The surface this binder covers is mostly β-strand, with hydrophobic side chains lying beside charged ones. It belongs to the GG-type lectin domain of human cell migration-inducing and hyaluronan-binding protein.

Target sequence: GGYFFERSWGHRGVIVHVIDPKSGTVIHSDRFDTYRSKKESERLVQYLNAVPDGRILSVAVNDEGSRNLDDMARKAMTKLGSKHFLHLGFRHPWSFLTVKGNPSSSVEDHIEYHGHRGSAAARVFKLFQTEHGEYFNVSLSS

Starting minibinder, 69 residues: RIRYVPLPAPNGNEASFSVPEDADSSSSGSIPATLMFSEDGRAREIPGRFPSRAAAEREYRRELARRFR

Every structure and every shift in binding here is computed, not measured. Each variant mutates the best binder so far, the incumbent, and is compared with it.

## Variant 1: M36D

Q: M36, on the binder's third strand, rests against target F125. Does M36D bring stronger binding?

A: No, predicted binding weakens, and no reliable pose emerges. A charged aspartate probably suits that aromatic ring less well than methionine does.

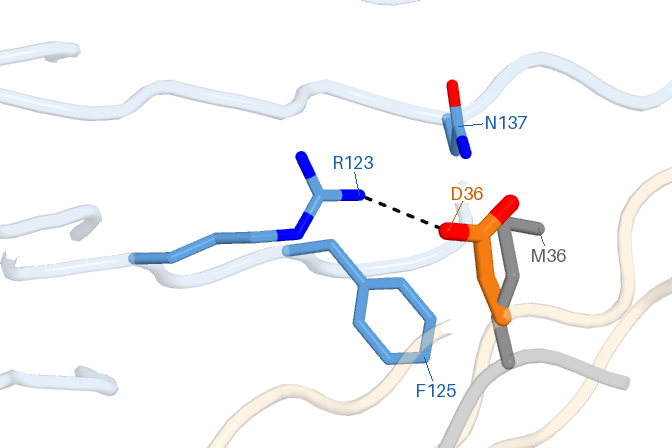
M36D near target R123, F125 and N137, with the old side chain gray, the new one orange and target residues blue. Throughout, dashed lines are the polar contacts of just the one model drawn; the text follows the consensus of the predictions, so the two can differ.

## Variant 2: F37I

Q: Next door, binder F37 only grazes target F125. What is the verdict on F37I?

A: Neutral, by prediction, so the starting design stays. The pose is too uncertain to say what isoleucine touches.

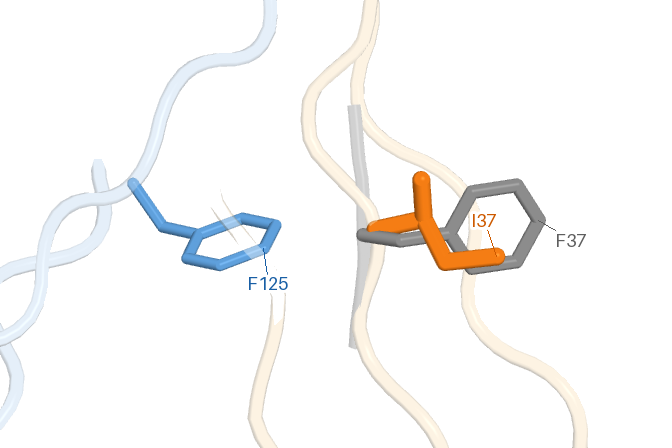
F37I beside target F125.

## Variant 3: S16A

Q: S16, on the binder's second strand, brushes target F125 and L127. Does S16A enhance binding?

A: Yes, it enhances predicted binding and becomes the incumbent. Alanine settles against target L127, and binder A43 gains a backbone-to-backbone hydrogen bond with target R123. Shedding the hydroxyl likely suits the nonpolar leucine.

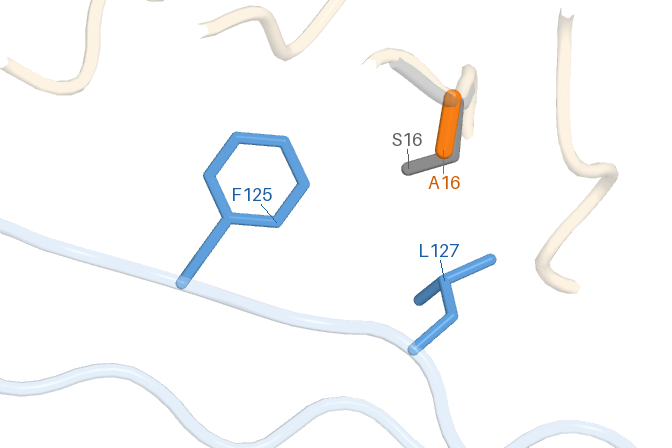
S16A with target F125 and L127.

## Variant 4: A15V

Q: Neighboring binder A15 has only faint contact with target F125. Does A15V help, hurt or do neither?

A: It hurts predicted binding badly. Valine hardly touches F125 either, while binder R42 loses its salt bridge to target D109 and A43 its new hydrogen bond. The branched side chain may nudge the binder out of alignment.

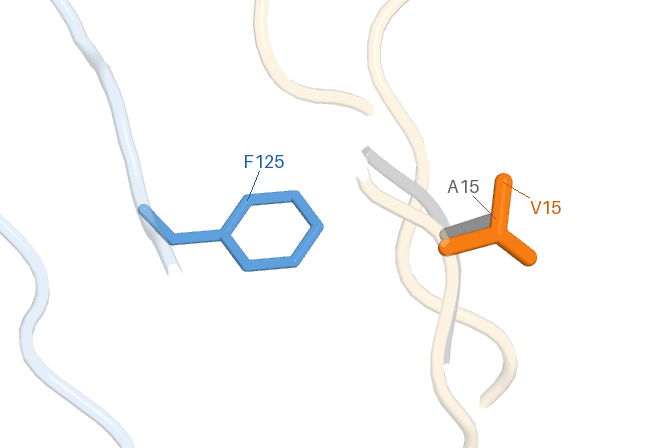
A15V beside target F125.

## Variant 5: E39D

Q: Binder E39, on the third strand, has no lasting target contact. Does E39D strengthen or weaken the complex?

A: It strengthens the modelled complex and is carried forward. Aspartate also stays off the target, though binder R42 now leans on target D109. Any benefit is presumably indirect.

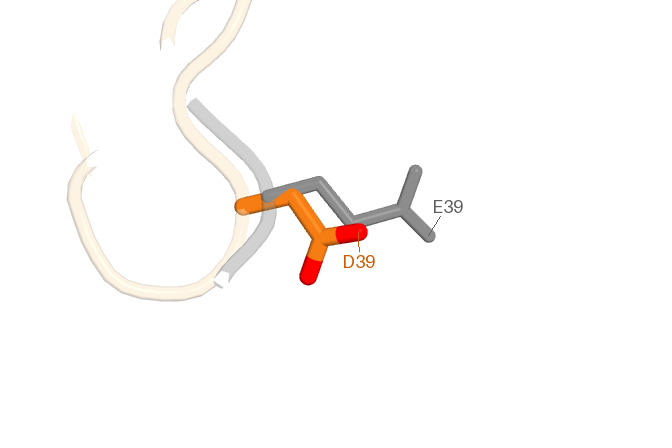
E39D, with no target residue near enough to draw.

## Variant 6: N13T/F37Y/Y60F

Q: The binder's loop residue N13 and helix residue Y60 make no steady target contact, and F37 skims target F125. If I introduce N13T/F37Y/Y60F, does binding go down?

A: No, predicted binding goes up, and all three join the incumbent. Their contacts are essentially unchanged, leaving the gain unexplained, and no single mutation can take the credit.

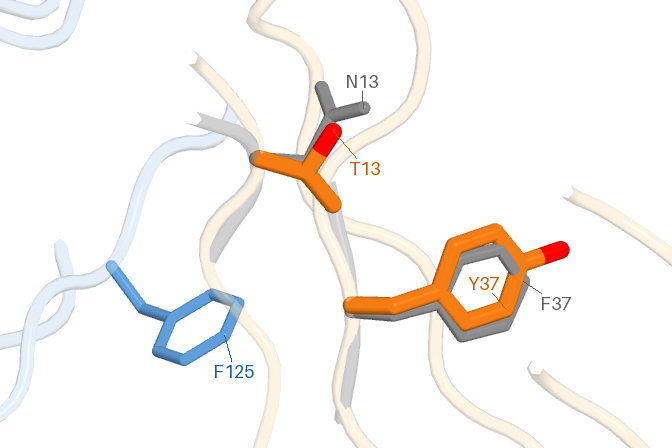
F37Y and N13T, with target F125.

## Variant 7: Y4N

Q: Y4, on the binder's first strand, lies against target G1, L127 and N137. Does Y4N bind more strongly than the incumbent?

A: No, predicted binding weakens sharply, with no dependable pose. Small, polar asparagine probably cannot replace the ring's broad packing surface.

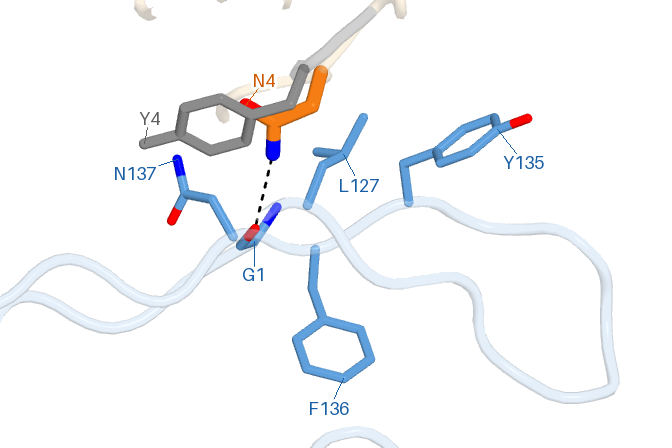
Y4N with target G1, L127, Y135, F136 and N137.

## Variant 8: P6R

Q: On the same strand, binder P6 nestles against target L127 and Y135. What is the verdict on P6R?

A: Highly detrimental, as computed. Arginine keeps both contacts and hydrogen-bonds to the L127 backbone, but binder E14 loses touch with target V107. Proline's compact, rigid ring may matter more than an extra bond.

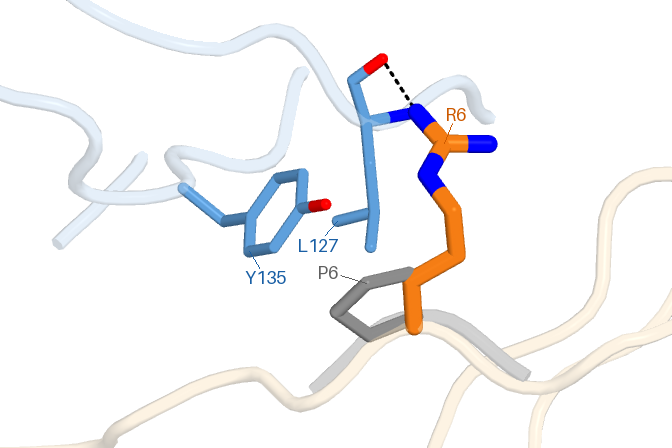
P6R with target L127 and Y135.

## Variant 9: M36Y/D39Y/A43S

Q: Binder M36 meets target F125, and D39 has no steady partner. A43, on the fourth strand, touches target R123 and V124 and shares a backbone hydrogen bond with R123. Does M36Y/D39Y/A43S enhance binding?

A: No, it greatly reduces predicted binding. Y36 still meets F125 and Y39 stays unengaged, while S43 leaves R123, touching V124 and F125 and bonding to the F125 backbone. The pose shifts: binder Y4 finds new contacts, but I2 loses its backbone bond to target G1, and P6 leaves target L127. That shift may be the cost, though no one mutation can be blamed.

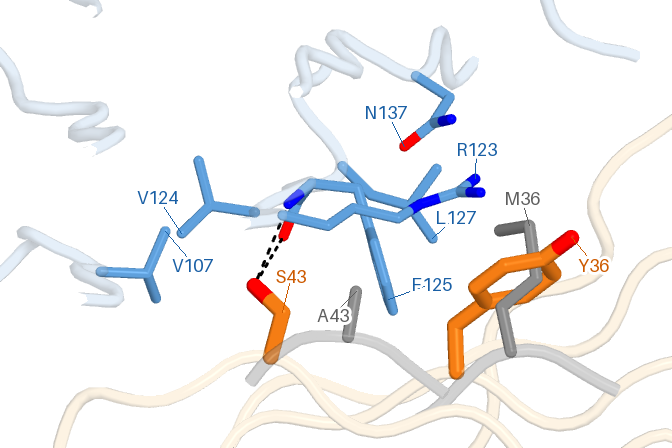
A43S and M36Y with target V107, R123, V124, F125, L127 and N137.

## Variant 10: E14L/R42T/A43R

Q: The binder's loop residue E14 touches target V107 and F125 and forms a salt bridge with K126. Binder R42 pairs with target D109, and A43 sits against target R123 and V124. How does E14L/R42T/A43R rate: helpful, harmful or neutral?

A: Very harmful, by prediction, and the pose becomes uncertain. Removing two salt bridges while placing arginine near target R123 is a plausible cause, but the effects cannot be separated.

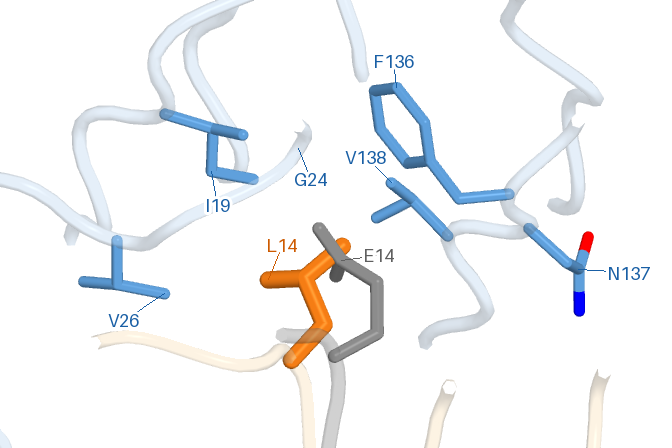
E14L, with the old binder laid onto the new pose, near target I19, G24, V26, F136, N137 and V138.

## Variant 11: E21D

Q: E21 sits in a binder loop without steady target contact. Does E21D strengthen or weaken the complex?

A: Neither, in the model, so the incumbent stays. Aspartate remains unengaged. Salt bridges appear from binder R1 to target E134 and binder E45 to target R123, without evident benefit.

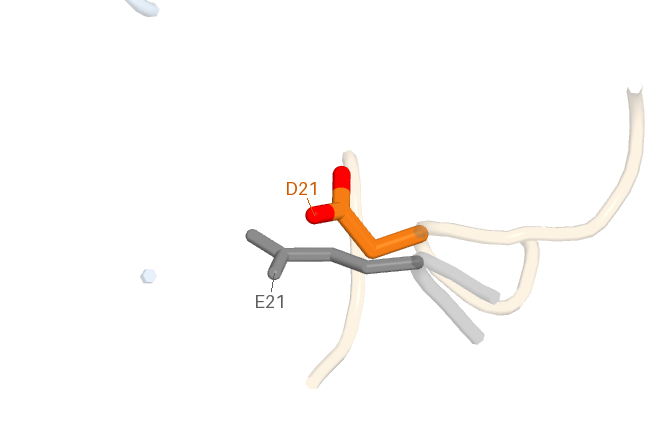
E21D, with no target residue close enough to show.

## Variant 12: P6K

Q: Binder P6 rests on target L127 and Y135. If I introduce P6K, does binding go down?

A: Yes, predicted binding drops steeply. Lysine keeps both contacts and binder Y4 reaches target G2, but E14 loses target V107 and R42 its salt bridge to target D109. Like arginine, this long, positive side chain seems to unsettle contacts elsewhere.

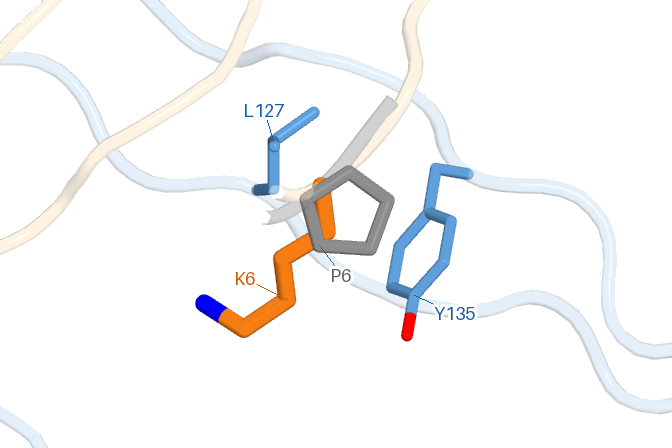
P6K with target L127 and Y135.

## Variant 13: E14D

Q: Binder E14 lies across target V107, F125 and K126, pairing with the lysine's charge. Does E14D bring stronger binding?

A: No, predicted binding is far weaker. Aspartate keeps the salt bridge but loses the packing. Binder R42 bonds to the backbone of target A121 and approaches the like-charged target R123. Glutamate's extra carbon apparently supplies reach that charge alone cannot replace.

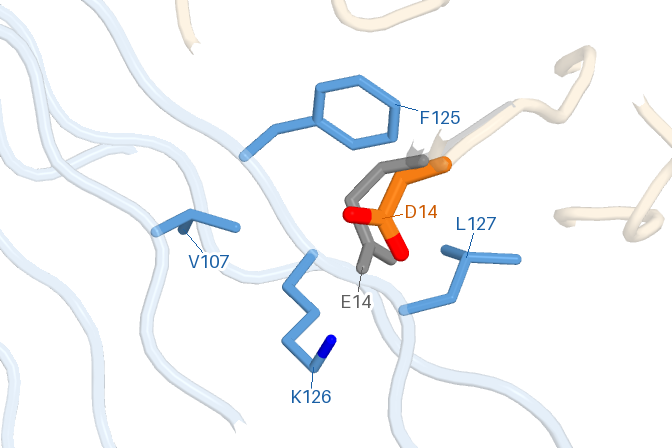
E14D with target V107, F125, K126 and L127.

## Variant 14: V5M/S38W/A43V

Q: On the binder's first and third strands, V5 grazes target L127 and S38 target F125. A43 touches target V124 and R123, bonding to the latter's backbone. What is the verdict on V5M/S38W/A43V?

A: Detrimental, by prediction. M5 still grazes L127, W38 covers target V107, V124 and F125, and V43 adds F125 but loses the backbone bond. Binder E45 pairs with R123, while E14 leaves V107 and F125, and R42 stops packing against target D109. The added bulk may displace better contacts.

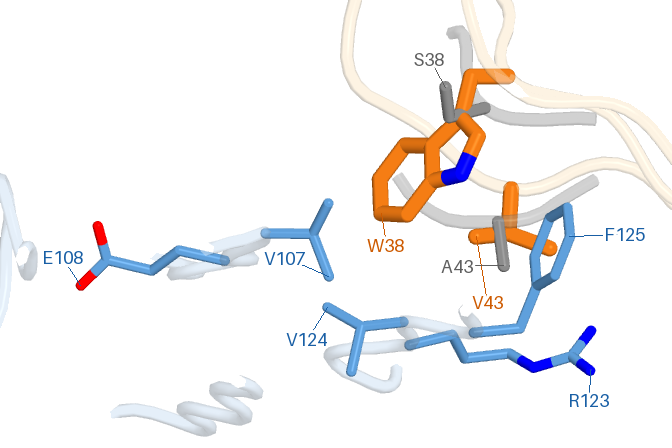
A43V and S38W with target V107, E108, R123, V124 and F125.

## The resulting design

The overall best is variant 6, carrying N13T/S16A/F37Y/E39D/Y60F. It is predicted to bind far better than the start, with a confidently modelled interface.

Final sequence: RIRYVPLPAPNGTEAAFSVPEDADSSSSGSIPATLMYSDDGRAREIPGRFPSRAAAEREFRRELARRFR

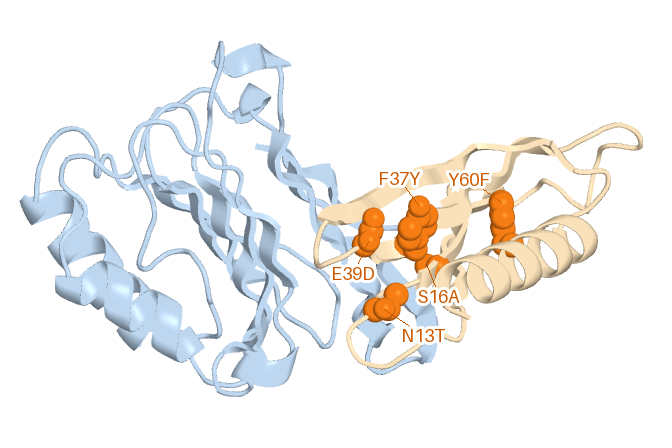
The final complex, with the target pale blue, the binder pale orange and side chains that differ from the start as orange spheres.

The predictions favor nonpolar packing around target F125 and L127: an aromatic ring at binder position 4, proline at 6, a small alanine at 16 and methionine at 36. They also favor glutamate at 14, long enough to touch target V107 and F125 while pairing with K126, and arginine at 42 opposite target D109. Backbone hydrogen bonds from binder I2 to target G1 and binder A43 to target R123 complete the interface.

They disfavor asparagine at 4, long positive side chains at 6, a shorter acid at 14, valine at 15 and aspartate at 36. Every variant replacing A43 also fares worse, though always alongside other mutations. Overall, the predictions favor modest substitutions that preserve the existing contacts over added bulk at the interface.